# Mutating a minibinder against a Nocardioides Tdi1 domain protein

The target is a T6SS immunity protein Tdi1 domain-containing protein from Nocardioides.

Target sequence: MPVELLRPATSDDVRGLADWTWLPGLVDQRPLLVTAFADVVLAGDDGLWFLSTVEGSLERCWADLDDLRAALDDVEAQDRFLHAWLVEGAARRGLEPGPGQSYAFTVAPVLGGAFTAANVQVLDSVVALSLNGQLHRQVGTGNPPAW

Starting binder sequence: MASLEEILRSLEGMSLEEILAALPEILQARLRSAAGMSSSERQEIYEEIGEFQQEAAREAQRARRRRRRRRRR

Backbone model:
Amino acid sequence: MPVELLRPATSDDVRGLADWTWLPGLVDQRPLLVTAFADVVLAGDDGLWFLSTVEGSLERCWADLDDLRAALDDVEAQDRFLHAWLVEGAARRGLEPGPGQSYAFTVAPVLGGAFTAANVQVLDSVVALSLNGQLHRQVGTGNPPAW
Amino acid sequence: MASLEEILRSLEGMSLEEILAALPEILQARLRSAAGMSSSERQEIYEEIGEFQQEAAREAQRARRRRRRRRRR
Repeated sequence: MPVELLRPATSDDVRGLADWTWLPGLVDQRPLLVTAFADVVLAGDDGLWFLSTVEGSLERCWADLDDLRAALDDVEAQDRFLHAWLVEGAARRGLEPGPGQSYAFTVAPVLGGAFTAANVQVLDSVVALSLNGQLHRQVGTGNPPAW
Repeated sequence: MASLEEILRSLEGMSLEEILAALPEILQARLRSAAGMSSSERQEIYEEIGEFQQEAAREAQRARRRRRRRRRR
């Protein structure tokens, strides 16, 4: 079965976003879609925003759903936002997320993990979102680093 | 201060919600311990955090599996 690159957000996914509320503006946005890598598309006041679990960031990227659909017809956008090339690599390794699951990096890139299919695992999406939110809050946020 | 092994053992048997709620303070404490360290020592802390996150994810998955076993349609 082909792995879905993008799917509707579930109530379970919303629970994982609790660990991302430290990002400015997130609490005011409505989750719409989740990628194969547990990144999230959200509706805001002024368009669609993208939560990246790799970068620990929230950026406005599209004006509306039509703009998103048009943008993701482009292969380069599919690789940038959906990691489509890694999905192909992970699928060749026999990794296939079930319902409510996603790919996740085994060692997070912010900790030095490689962008390779060998560094990909399957987790429930709520776990992937929560752990990445906790990690990015501590490593790359506005809280003063202890180091 | 409890070792990461002791902390990971304490997660066994917790619900998913309990595991996820416990992790922020553990992570913060480990990152604070890196303060004033050399760059090679900080990298060792990052590797330790990565290993901890992998094992915590495993335990969180077990906790969800226990909860799913009880769910029905």

All structures and binding outcomes here come from computed predictions, not measurements.

## Q28R + R64F

The binder's Gln28 (helix 2) and Arg64 (helix 3) have no assignable partners, because the starting design, the first baseline, has no reliable placement on the target. In predicted binding, Q28R + R64F is a step backward. The mutant also lacks a reliable placement, so contacts cannot explain the loss.

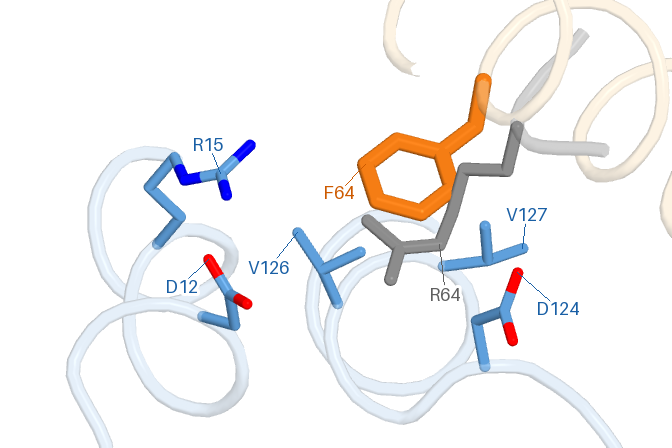
R64F, with the old side chain in gray, the new one in orange and target residues, including Asp124 and Val126, in blue. Here and below, any dashes link polar atoms that lie close in one sampled model; the discussion ignores those that don't recur across predictions.

## Q53L + R64N

Gln53 and Arg64, both on the binder's helix 3, likewise have no defined partners. With Q53L + R64N, the binder is predicted to bind far more tightly, and this becomes the baseline. It now docks convincingly: Leu53 rests against the target's Leu135, and Asn64 hydrogen-bonds to the target's Asp124. A hydrophobic contact and a polar one plausibly anchor the helix together, though their shares cannot be separated.

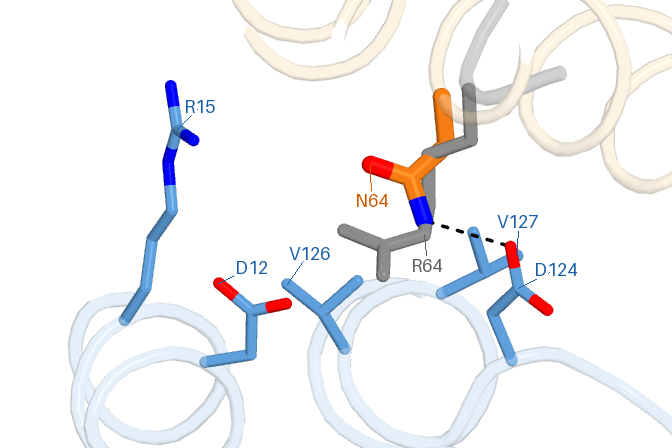
R64N near target Asp124, Val126 and Val127.

## N64F

The binder's Asn64 hydrogen-bonds to the target's Asp124. The N64F mutant shows greatly reduced predicted binding and no dependable docking. Phenylalanine cannot donate a hydrogen bond to the carboxylate, which probably removes an anchor.

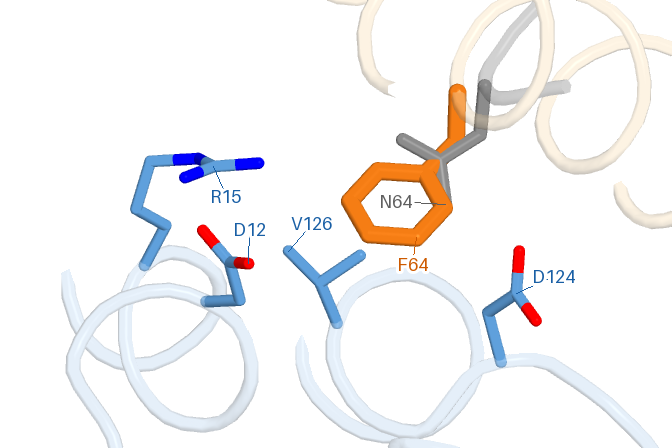
N64F near target Asp124 and Val126.

## A60Y + Q61L

On binder helix 3, Ala60 touches the target's Val127, while Gln61 lies against target Leu123 and Asp124 and hydrogen-bonds to the latter's backbone. Compared with the baseline, A60Y + Q61L shows a large loss of computed affinity. Its position becomes uncertain. Tyrosine may crowd a site suited to a methyl group, and leucine cannot supply glutamine's hydrogen bond.

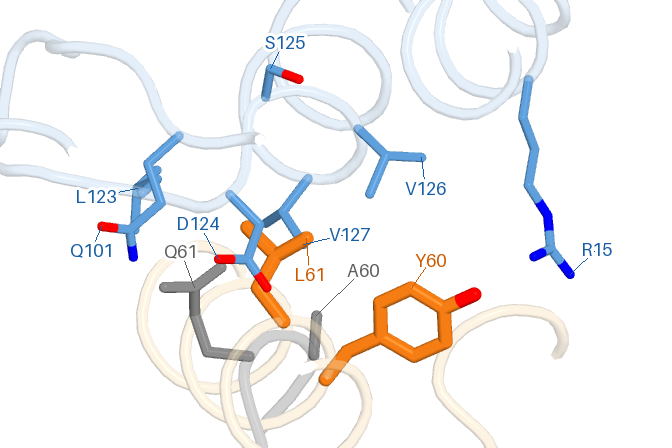
A60Y + Q61L laid onto the baseline pose, near target Leu123, Asp124 and Val127.

## L23S + N64Q

The binder's Leu23, on helix 2, touches target Gln134, and Asn64 bonds to target Asp124. Carrying L23S + N64Q, the binder is expected to be much weaker than the baseline. No clear binding mode emerges. Serine gives up nonpolar surface, and glutamine's extra methylene may misplace the amide; either could be responsible.

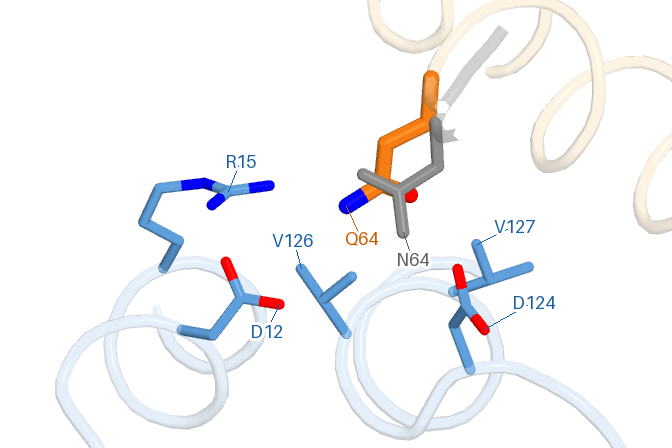
N64Q near target Asp124, Val126 and Val127.

## E17K + L27F

On binder helix 2, Glu17 forms a salt bridge with target Arg15, and Leu27 contacts target Gln134 and Gln138. For modelled binding, E17K + L27F is a long step backward. The binder no longer settles in a definite place. Lysine probably turns attraction to Arg15 into repulsion, and the phenyl ring may also fit poorly.

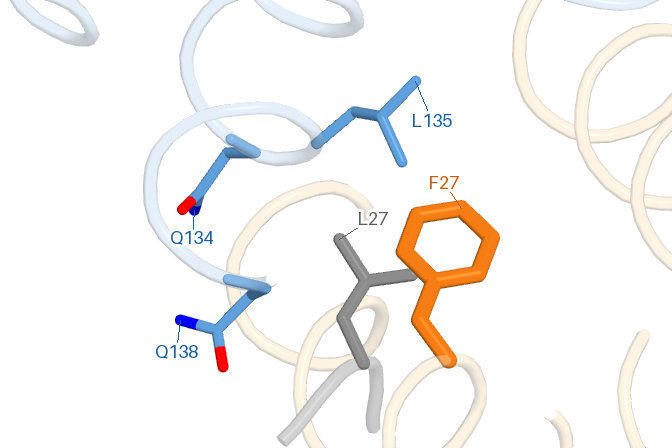
L27F near target Gln134, Leu135 and Gln138.

## E47Q

Glu47, on binder helix 3, makes no lasting contact with the target. With E47Q, the binder is predicted to bind more tightly, and the mutation joins the baseline. Gln47 has no regular partner either, so contacts do not explain the gain. Removing a negative charge might ease long-range repulsion from the acidic target.

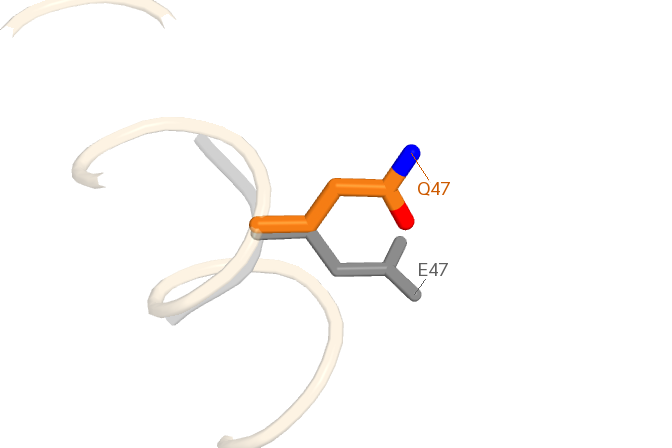
E47Q, with no target residue close enough to draw.

## A60T + Q61R

The binder's Ala60 meets target Val127, and Gln61 meets target Leu123 and Asp124, bonding to the Asp124 backbone. The A60T + Q61R mutant shows sharply reduced binding in the prediction, and its docking is unresolved. As with A60Y + Q61L, position 60 grows and the amide at 61 disappears, suggesting a close fit at one or both.

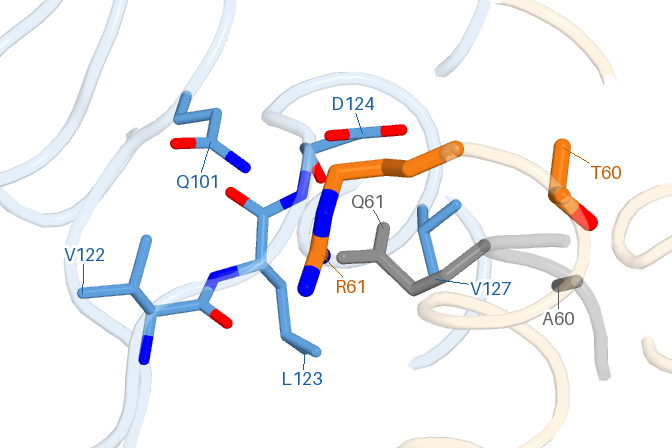
A60T + Q61R laid onto the baseline pose, near target Leu123, Asp124 and Val127.

## Q43R + L53N

On binder helix 3, Gln43 has no regular partner, while Leu53 rests on target Leu135. Relative to the baseline, Q43R + L53N loses a great deal of predicted affinity. Arg43 grazes target Trp147, which binder Tyr46 now contacts, but Asn53 only skims target Leu111, Leu131 and Leu135. A short polar amide among leucines is the likelier problem, since it makes a poor hydrophobic partner.

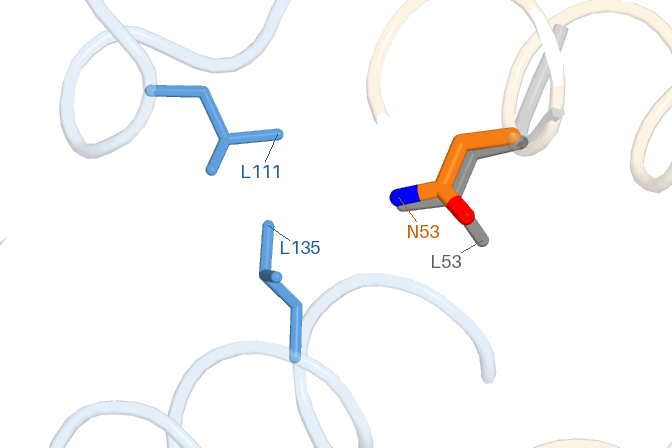
L53N near target Leu111 and Leu135.

## N64F with Gln47 present

This mutation again replaces the Asn64 that bonds to target Asp124, now in a baseline containing E47Q. The mutant is expected to be a far weaker binder. This time it docks, with Phe64 against target Asp124 and Val126, and binder Leu23 reaching target Leu131. However, the hydrogen bond is gone, binder Arg67 and Arg68 lose salt bridges to target Asp12, and Arg67 leaves target Arg15. The ring apparently disturbs the surrounding polar network.

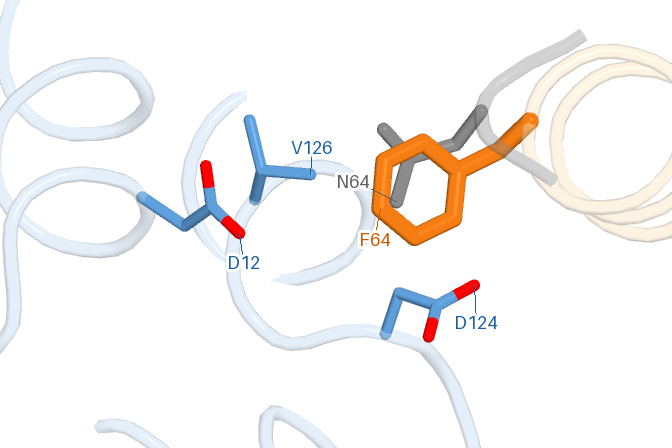
N64F near target Asp12, Asp124 and Val126.

## L20N + Q54Y

The binder's Leu20 (helix 2) lies on target Ser130 and bonds to target Gln134 through a backbone hydrogen bond; Gln54 (helix 3) touches target Thr106. In computed binding, L20N + Q54Y falls behind the baseline. Asn20 keeps the backbone bond and adds a hydrogen bond to target Asp19, while Tyr54 touches target Thr106 and Gln121. These additions may not repay the loss of leucine's packing, since exposed hydrogen bonds compete with water.

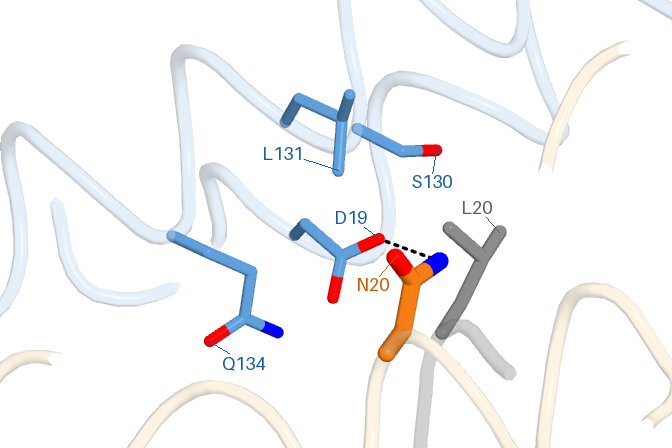
L20N near target Asp19, Ser130 and Gln134.

## P24A + I26T

On binder helix 2, Pro24 sits against target Gln134, and Ile26 has no persistent target contact. With P24A + I26T, binding is predicted to tighten, and both mutations enter the baseline. Ala24 makes a backbone hydrogen bond to Gln134, binder Leu23 loses its contact there, and Thr26 stays out of the interface. Replacing proline may let the helix settle more favorably, although an indirect contribution from Thr26 remains possible.

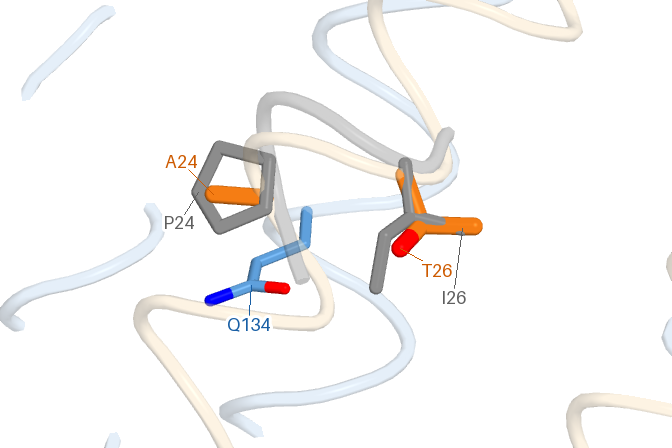
P24A + I26T, with target Gln134.

## L20W + L31A

Binder Leu20 contacts target Ser130 and Gln134, and Leu31, further along helix 2, touches target Gln138. The L20W + L31A mutant shows reduced predicted binding. Trp20 spreads over target Val127, Ser130, Leu131 and Gln134, but Ala31 loses touch, and the backbone bonds from binder positions 20 and 24 to Gln134 vanish. The bulky indole may shift the helix, or the shortened residue 31 may leave it less supported.

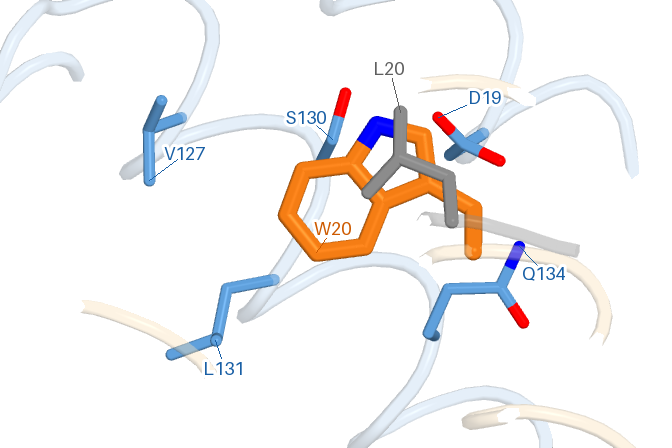
L20W near target Val127, Ser130, Leu131 and Gln134.

## L27K + R67E

Binder Leu27 touches target Gln134. Arg67, on binder helix 3, forms a salt bridge with target Asp12 and lies against target Arg15 despite their like charges. Against the baseline, L27K + R67E shows a steep loss of modelled affinity. Lys27 hydrogen-bonds to Gln134 and contacts target Leu135 and Gln138, but Glu67 merely brushes Arg15, and binder Glu17 loses its bridge to that arginine. Reversing the charge probably sacrifices more at Asp12 than it gains at Arg15.

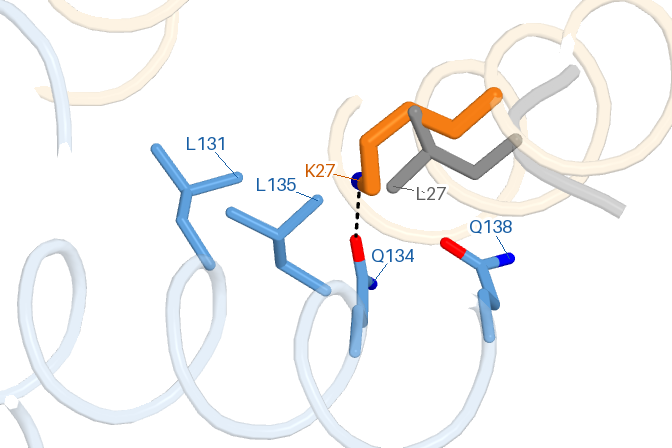
L27K near target Gln134, Leu135 and Gln138.

## L31T + N64M

Binder Leu31 touches target Gln138, and Asn64 bonds to target Asp124. Carrying L31T + N64M, the binder is probably weaker than the baseline, according to the prediction. Thr31 keeps its contact, while Met64 lies on target Asp124 and Val126 without the hydrogen bond. Binder Gln61 gains a bond to Asp124, but Arg67 leaves target Asp12 and Arg15. The resemblance to N64F suggests that larger nonpolar residues suit position 64 poorly.

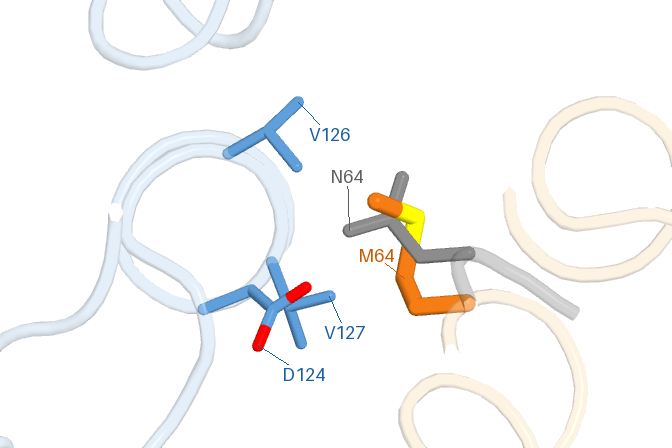
N64M near target Asp124, Val126 and Val127.

## A24T + Y46T

Binder Ala24 has a backbone bond to target Gln134, and Tyr46, on helix 3, leans on target Leu111. In predicted binding, A24T + Y46T is a step down. Thr24 hydrogen-bonds to Gln134, and Thr46 touches Leu111 and target Trp147, so the contacts offer no clear explanation. Threonine covers less surface than tyrosine and is less favorable in helices than alanine.

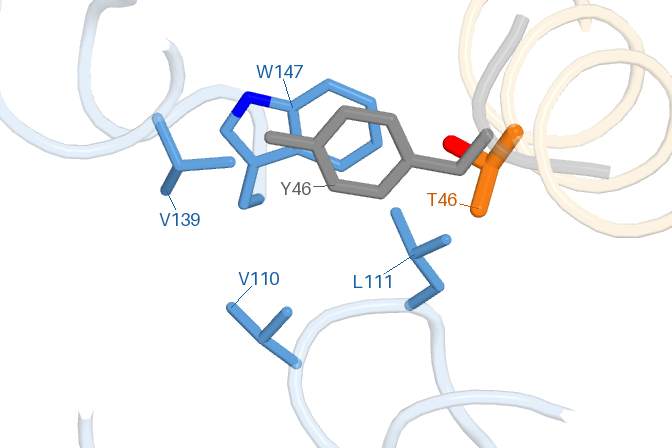
Y46T near target Val110, Leu111 and Trp147.

## A24E + Q28F

Binder Ala24 bonds to target Gln134, and Gln28, a turn away, rests against target Gln138. With A24E + Q28F, the binder is modelled to bind more loosely. Glu24 retains the backbone bond and adds a salt bridge to target Arg137, but Phe28 scarcely reaches Gln138, and binder Leu27 slips off Gln134. The new ion pair seemingly cannot offset the poorer packing.

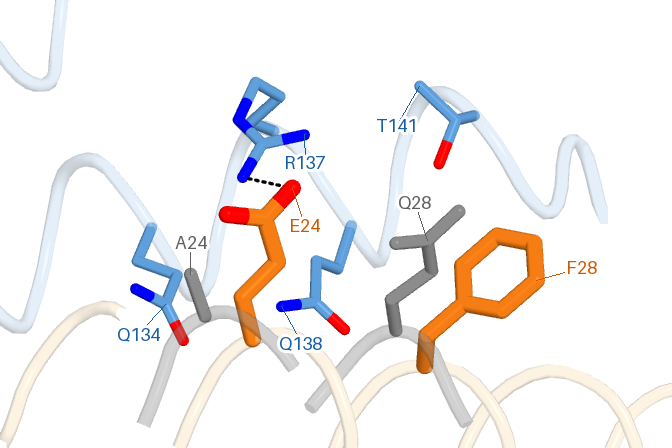
A24E + Q28F near target Gln134, Arg137 and Gln138.

## E17K + R67K

Binder Glu17 pairs with target Arg15, while Arg67 bridges to target Asp12 and lies against Arg15. The E17K + R67K mutant shows lower computed binding. Lys17 has no stable partner, and Lys67 remains near the like-charged Arg15 without bridging to Asp12. Binder Leu20 and Ala24 also lose their backbone bonds to target Gln134. Positive charge alone seems insufficient at 67, though the reversal at 17 may account for the decline.

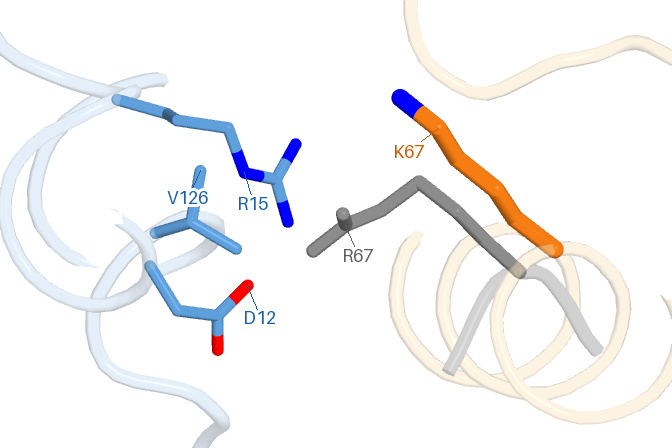
R67K near target Asp12, Arg15 and Val126.

## E17Y + L53I

Binder Glu17 bridges to target Arg15, and Leu53 rests on target Leu135. Compared with the baseline, E17Y + L53I shows a loss of predicted affinity. Tyr17 touches and hydrogen-bonds to Arg15, and Ile53 still meets Leu135. The partners persist, but a neutral bond may be worth less than the ion pair, and β-branched isoleucine may fit the helix less well.

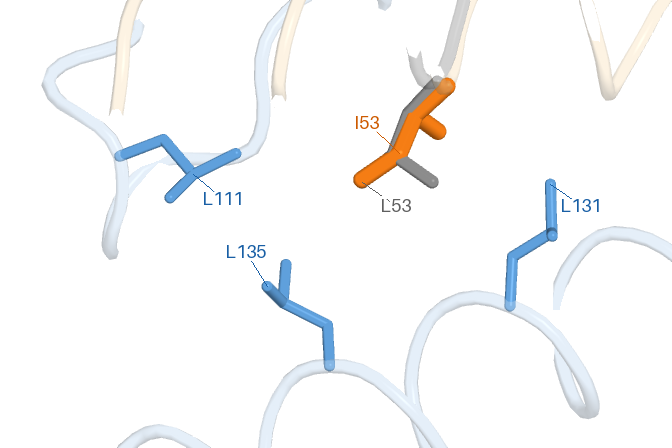
L53I near target Leu111, Leu131 and Leu135.

## The final design and what the target favors

The best design carries P24A + I26T + E47Q + Q53L + R64N. It docks confidently and is predicted to bind far better than the starting design.

Final binder sequence: MASLEEILRSLEGMSLEEILAALAETLQARLRSAAGMSSSERQEIYQEIGEFLQEAAREAQRANRRRRRRRRR

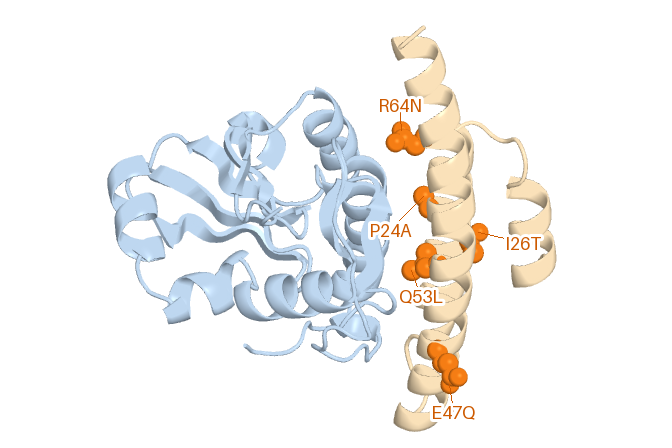
The final complex, with the target in pale blue, the binder in pale orange and side chains that differ from the start as orange spheres.

On binder helix 3, the predictions favor hydrophobic contact followed by a closely fitted polar network. Tyr46 and Leu53 cover the target's Leu111 and Leu135, and a small Ala60 meets its Val127. The target's Asp124 is a hub, receiving hydrogen bonds from the amides of Gln61 (to its backbone) and Asn64, and salt bridges from Arg65 and Arg68. Arginine at 67 pairs with the target's Asp12, and neutral glutamine is preferred to glutamate at 47, outside the interface.

On binder helix 2, they favor an acidic residue at 17 facing the target's Arg15. Leu20, Ala24, Leu27, Gln28 and Leu31 lie along the target's Ser130, Gln134 and Gln138, with backbone hydrogen bonds between positions 20 and 24 and Gln134.

The predictions disfavor phenylalanine at 64 most clearly. Evidence from paired mutations also argues against other longer residues there, polar residues at 53, enlarging 60 while replacing Gln61, and reversing the charge at 17 or 67. New contacts seldom help when they come at the expense of this arrangement.